Minibinder design against the Myceligenerans RNA polymerase alpha subunit

The target was the RNA polymerase alpha subunit from Myceligenerans.

Target sequence: MSEAAAPETPPTLLWTDAFPWLAGVAGLDANQPDPRWSEPIAATPEPEMPAVALEVAKLAIQHRPTSYIGSVFPRLPAELRLNNLDLPSRQRNVLRRHGLETAGDLRTVTVTELLTSWSVGPRVLEGIFTALVEESLAATMSGATAD

Starting binder sequence: SEEEEEEEIERILSTMIRLWKEGRRGEALEYLYAMRKIKPRELVRRALYRFVPFAAEMMALEAAAQ

Predicted complex (target, then binder):
């Protein structure tokens, strides 16, 4: 990896800028990172975004099981109220039941702890995580501080 | 209708873009949350997905200008 990019070229916001752990996700060659995540977020066409957000959610569950959920979505402002998320009632009730009111509260629970709790399985958690991916993108773009 | 939906998506998007360009980026996010409460879910989602690449390109252009 070369040194940090010089400011003479415009920085391009990559998927790994929003989700740094994606840099460790292997592609088809198990010894190489998946090159998709080093591509610009802006290169993803709007119609493909729901599927890509779901894929990132699935990868988070698969690759970060022992991580606290807050560390999987580091761009979320701690004060973000989780009621602002675009979630169906079932997923919303899971968050409420676990006392998760703000994004900061996600520091208190691991991926596996939520995945294995009563009546939560992979599909319910994928739904929650897809919404967290979408909010991380919104937060990165709307609240990002450029140097 | 589809035309009416498209117009509404564009209005939401235009508002977010305006706030973002005015340096009111946190307010753009709060506007998104307000729209989620009163507009159809998929319509707001589509506006967000159009906003994301716009903001990414503008951040890249801002960095280049500095």

All structures were predicted, and every binding outcome was computed from them rather than measured.

Step 1 applied Y33R+A60E to the starting binder and was expected to hurt binding greatly. Binder Y33, on helix 2, had rested against target L80, N84 and E135, while A60, on helix 3, had only grazed target P10 and P11. The variant could not be placed reliably on the target, leaving no new contacts to show which change was responsible. The starting design remained the parent sequence.

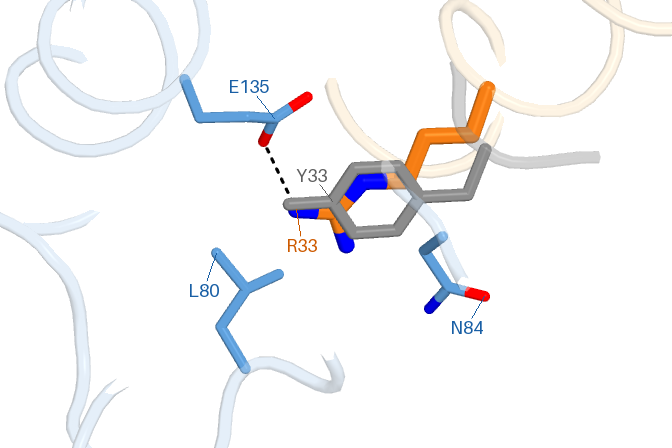
Y33R, with the old side chain in gray, the new one in orange and target L80, N84 and E135 in blue. In every panel, a dashed line is a polar contact in that particular model; some don't hold up in repeat predictions, and the text doesn't count them.

Step 2, L48F+A60N, was expected to make little difference. Binder L48 had contacted target A138, and the larger phenylalanine reached E134 as well. N60 settled against target T12. Elsewhere, binder W20 traded its hydrogen bond to the target M141 backbone for packing against M141 and S142. These shifts brought no net benefit, and neither change was kept.

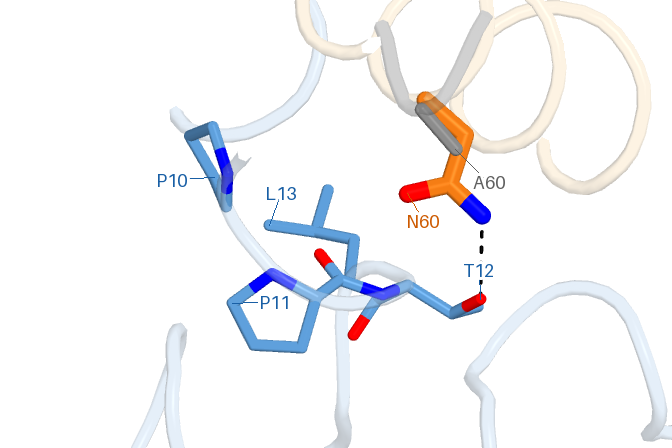
A60N beside target P10, P11, T12 and L13.

In step 3, A56V+A60K was expected to hurt. The small binder A56 had fitted against target L13 and M141, so a branched valine may have crowded that hydrophobic patch. However, the variant had no dependable binding geometry, and the lysine at position 60 could equally have been the cause. The parent sequence stood.

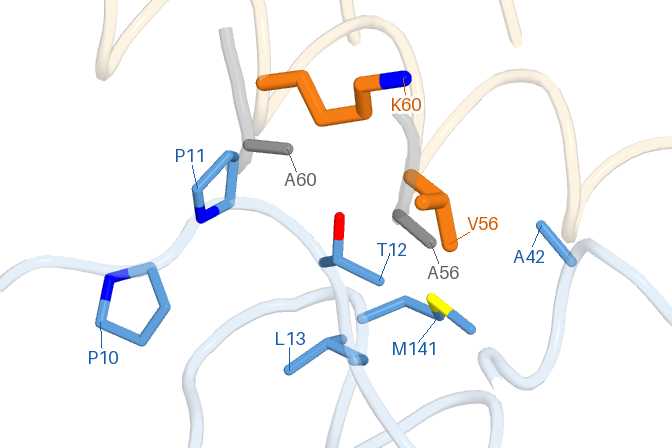
A56V+A60K with target P10 through L13, A42 and M141.

Step 4 introduced W20I+P53H, which was expected to help greatly. Binder P53 had contacted only target A42. Histidine hydrogen-bonded to the backbone of target A42 and T44 and lay against E46 and M49, plausibly because it offered both reach and the donor groups that proline lacks. On helix 1, I20 gave up tryptophan's hydrogen bond to target M141 and touched S142, while binder R25 gained a bond to the S142 backbone. Neither change was tested alone, and both entered the parent sequence.

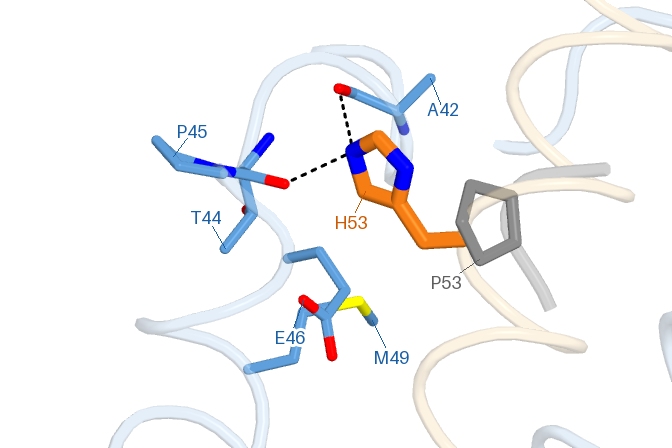
P53H among target A42, T44, P45, E46 and M49.

Step 5, R50S+H53K, left predicted binding about level. Binder S50 hydrogen-bonded to target E46, where arginine had packed. K53 lost the contact with target M49 but preserved both backbone bonds to A42 and T44, suggesting that another donor could stand in for the histidine ring. The pair was not carried forward.

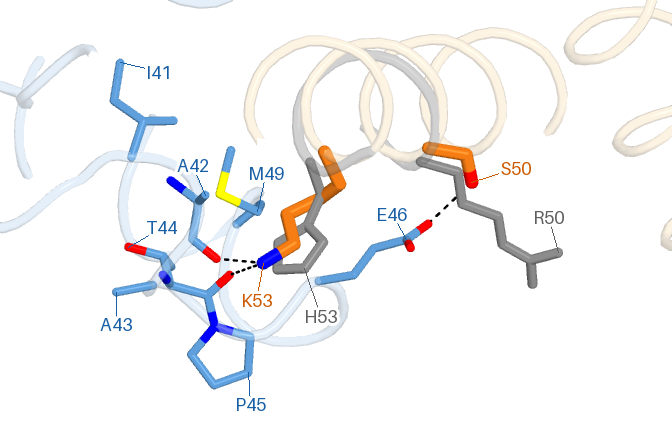
R50S+H53K alongside target I41 through E46 and M49.

Step 6 tried L29I+H53Q and was expected to hurt substantially. Binder Q53 touched target A42 but kept only the T44 backbone bond, losing the packing against E46 and M49. On helix 2, L29 had spanned target A138 and S142, whereas isoleucine, which branches closer to the backbone, reached only S142. Either loss could have mattered, and both changes were dropped.

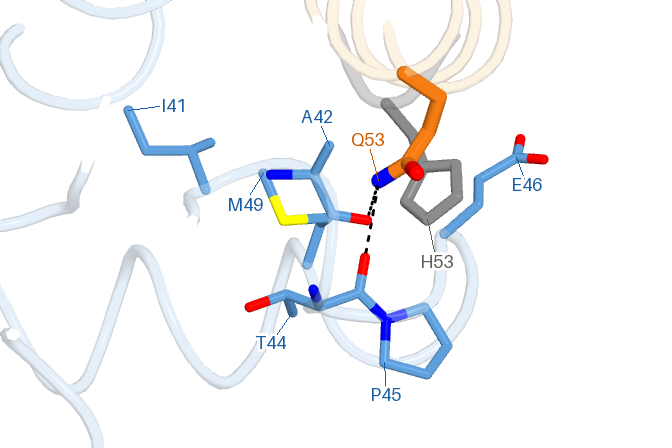
H53Q near target I41, A42, T44, P45, E46 and M49.

At step 7, L48F+A60D was expected to help. In this parent sequence, binder L48 only skimmed target E134 and A138, and the broader phenylalanine packed against both, probably filling the space along that helix better. D60 brushed target T12, L13, P40 and A42, where alanine had brushed just T12. Because L48F had been neutral with a different partner and background in step 2, the ring could not take sole credit. Both changes joined the parent sequence.

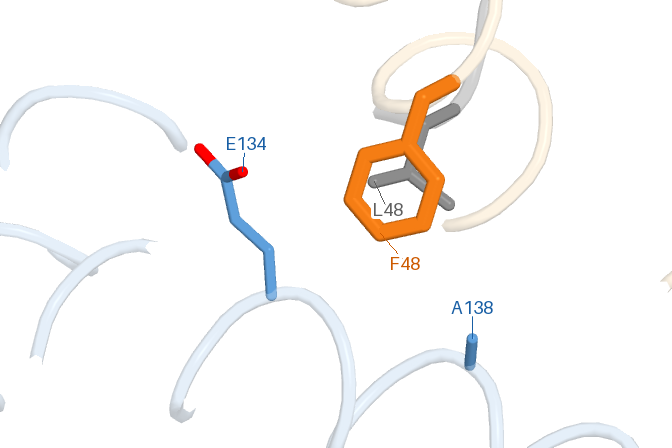
L48F facing target E134 and A138.

Step 8 made the single change Y33G, expected to hurt severely. The binder's tyrosine had covered target L80, N84 and E135 and hydrogen-bonded to E135, while glycine made no lasting contact. Binder R36 also lost its bond to the target N84 backbone, and R41 its contact with target P88. Removing the ring probably loosened the hold on this whole loop, and glycine may also have destabilized helix 2. Tyrosine stayed.

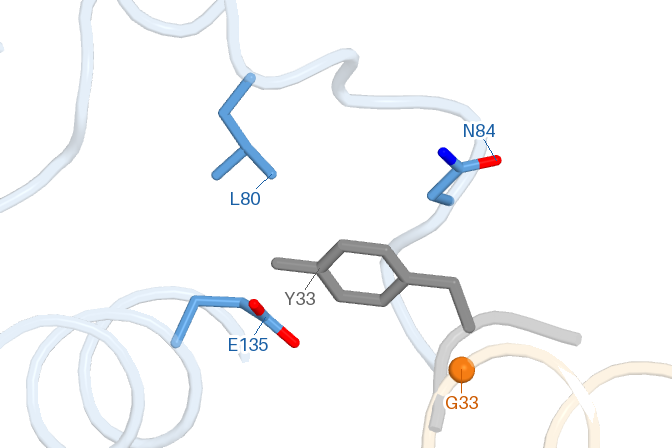
Y33G opposite target L80, N84 and E135.

Step 9, G26K+Y33R, was expected to hurt. Binder position 26 made no consistent target contact as either glycine or lysine. R33 retained target N84 but lost tyrosine's packing against L80 and E135 and its hydrogen bond. The contacts pointed toward position 33, although an effect of K26 on the binder's fold remained possible. The pair was discarded.

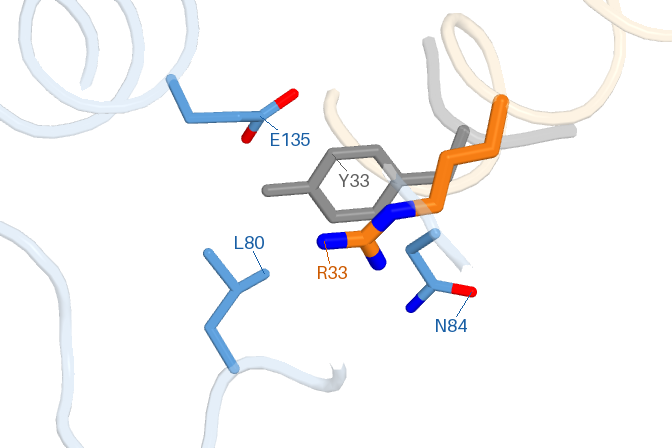
Y33R with target L80, N84 and E135.

In step 10, F48Y+H53W was expected to hurt a great deal. Binder F48 had lain against target E134 and A138, and H53 had bonded to the backbone of target A42 and T44. No trustworthy complex emerged for the variant. An added hydroxyl or a bulky indole might have been hard to accommodate, but no contacts could confirm this. The parent sequence was unchanged.

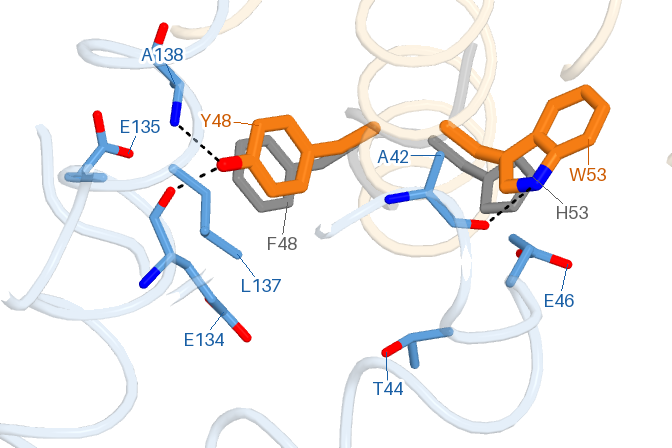
F48Y+H53W with target A42, T44, E46, E134, E135, L137 and A138.

Step 11 changed one residue, I20F, and was expected to help. Binder I20 by then had no persistent target contact, and phenylalanine lightly touched the hydrophobic target M141. Farther away, binder D60 gained a hydrogen bond to the target L13 backbone, while V52 and H53 lost contacts with target M49 and P45, respectively. These small shifts did not clearly explain the gain, though the ring may have altered how the helices sat. F20 became part of the parent sequence.

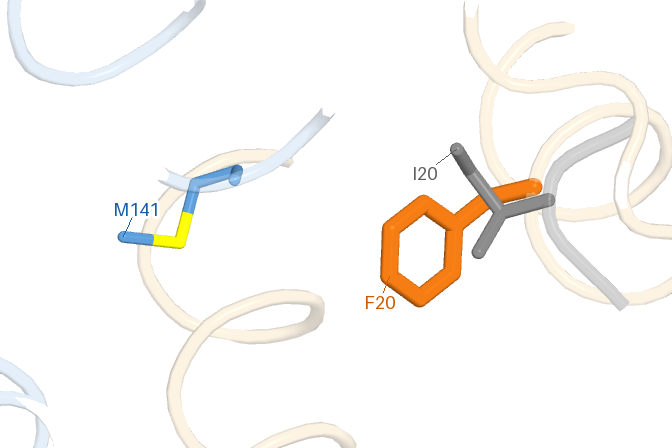
I20F next to target M141.

Step 12, R25A+A64Y, was expected to be roughly neutral. Binder A25 still touched target S142, as arginine had, and position 64 formed no regular contact with either side chain. The long, charged residue at position 25 therefore seemed dispensable. Neither change was adopted.

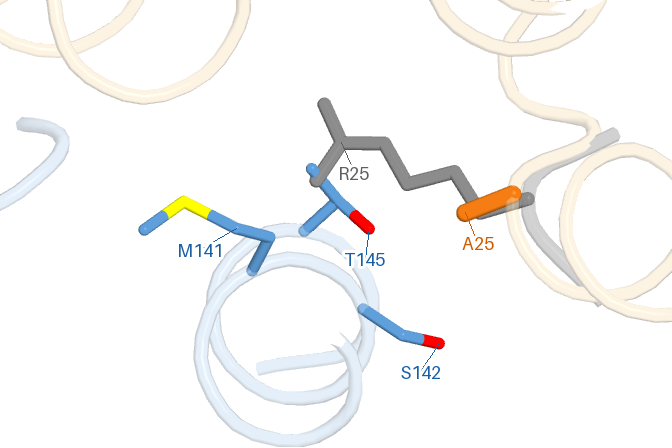
R25A beside target M141, S142 and T145.

Step 13 combined Y33R+D60N and was expected to hurt. Binder N60 reproduced aspartate's contact with target T12 and its bond to the L13 backbone. R33 formed a salt bridge with target E135 but packed only against N84. Lost aromatic packing seemed the likelier cause, although position 60 had also lost its charge. The parent sequence was retained.

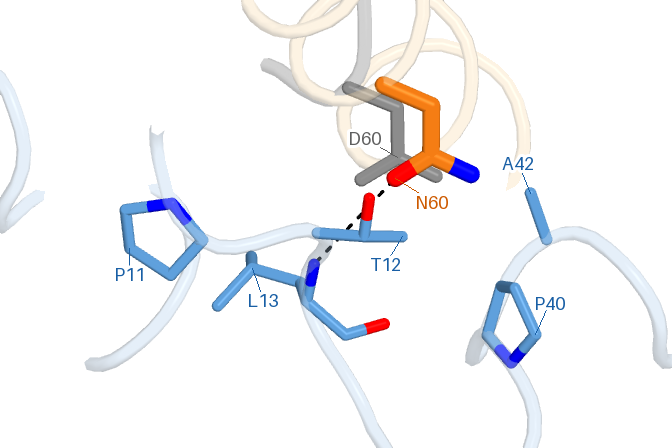
D60N near target P11, T12, L13, P40 and A42.

At step 14, L29R+A63E was expected to hurt. Binder A63 had touched only target P11, and glutamate added packing and hydrogen bonds with T12. R29 hydrogen-bonded to target S142 but gave up leucine's packing against A138 and S142. The new polar bonds, which compete with water, may not have repaid the loss of a snug hydrophobic contact. Both changes were set aside.

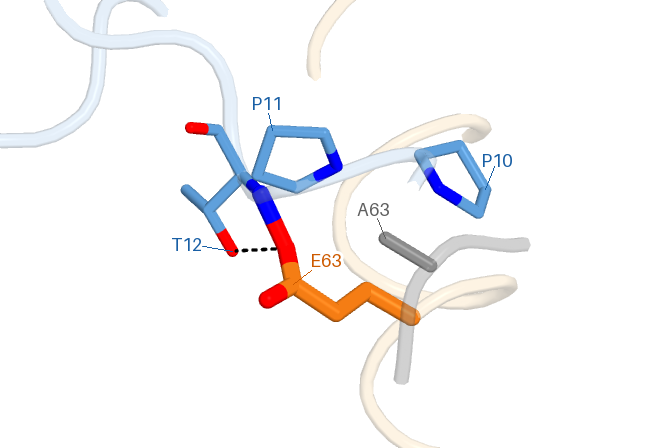
A63E alongside target P10, P11 and T12.

Step 15 tested Y33R alone, and it was expected to hurt. Binder R33 again contacted target N84 and formed a salt bridge with E135, while tyrosine's packing against L80 and E135 disappeared. With no second change involved, the penalty belonged to this substitution. The site apparently preferred a flat ring with a hydroxyl over a complementary charge, and Y33 was kept.

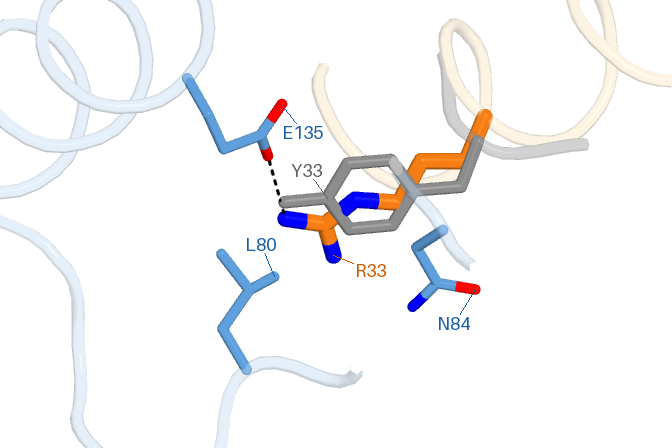
Y33R facing target L80, N84 and E135.

Step 16, R41K+Y49A, was expected to hurt sharply. Binder Y49 had bridged two target helices, contacting M49, P50 and A53 on one and hydrogen-bonding to E134 on the other. Binder R41 had held target D86 through a salt bridge and a backbone bond and also touched P88. The variant's placement was too uncertain to read. Alanine could hardly span tyrosine's site, and lysine offers fewer hydrogen-bonding groups than arginine, but their effects were inseparable. Neither was kept.

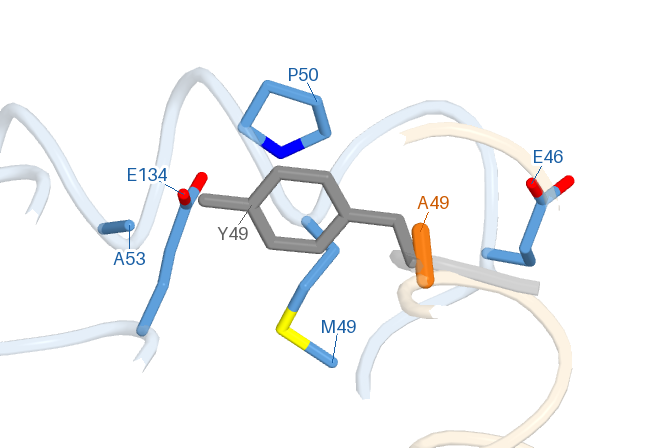
Y49A among target E46, M49, P50, A53 and E134.

In step 17, L29S+A63W was expected to hurt. The small, polar binder S29 lost leucine's contacts with target A138 and S142. W63, despite its size, touched only target P11, as alanine had, and binder D60 lost its bond to target L13. The result fitted a preference for leucine at position 29, though that position had only been changed in pairs. The parent sequence stayed as it was.

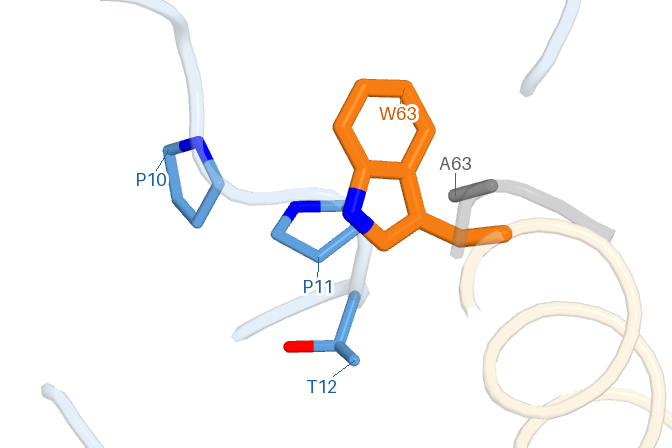
A63W beside target P10, P11 and T12.

Step 18 brought in R36Q+M59L and was expected to hurt. Binder R36 had bonded to the target N84 backbone and formed a salt bridge with E135. The shorter, neutral glutamine kept only a contact with target D86, and neighboring binder Y33 lost target L80. L59 preserved methionine's contacts with target L13 and M141, making the arginine's removal the more plausible cause. The pair was rejected.

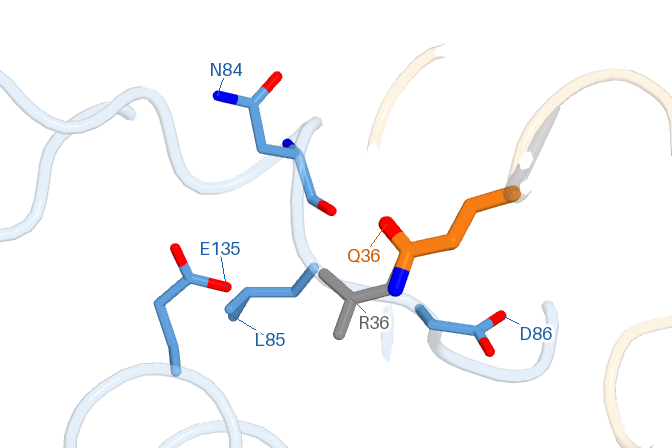
R36Q with target N84, L85, D86 and E135.

Step 19, F48R, was expected to hurt heavily. Binder R48 formed salt bridges with target D86 and E135 and still touched E134, but lost phenylalanine's contact with A138. Binder R41 lost its own salt bridge to target D86, and H53 and D60 also shed contacts. The new arginine probably competed for acidic partners that were already engaged while vacating a nonpolar patch. F48 was retained.

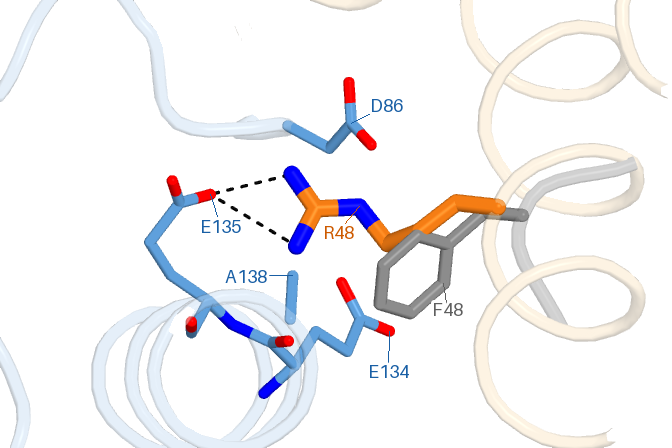
F48R among target D86, E134, E135 and A138.

The best design was the parent sequence established in step 11. It carried W20F+L48F+P53H+A60D relative to the start, had a confidently modelled interface and was predicted to bind far better.

Final binder sequence: SEEEEEEEIERILSTMIRLFKEGRRGEALEYLYAMRKIKPRELVRRAFYRFVHFAAEMMDLEAAAQ

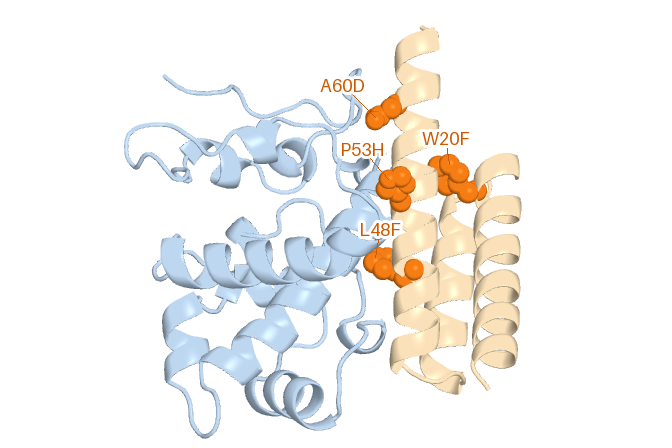
The final complex, with the target in pale blue, the binder in pale orange and the side chains that differ from the start as orange spheres.

Against this target, the predictions favored aromatic packing bordered by well-placed polar groups, mostly on binder helices 2 and 3. Single changes gave the clearest support to Y33 against target L80, N84 and E135, to F48 against target E134 and A138, and to phenylalanine over isoleucine at binder position 20. Paired changes suggested keeping Y49 across the two target helices, L29 against target A138, and R36 and R41 beside the acidic target E135 and D86. At binder position 53, they favored a donor able to reach the backbone of both target A42 and T44, as histidine and lysine did. The best design also kept a small A56 and a hydrophobic M59 against target M141, with a polar D60 by the L13 backbone.

The predictions disfavored replacing the rings at binder positions 33 and 48 with arginine, even when salt bridges resulted, and disfavored variants that cut positions 29, 33 or 49 down to small residues. Variants with extra bulk at 56 or 63, or tryptophan at 53, also fared worse, although each carried a second change.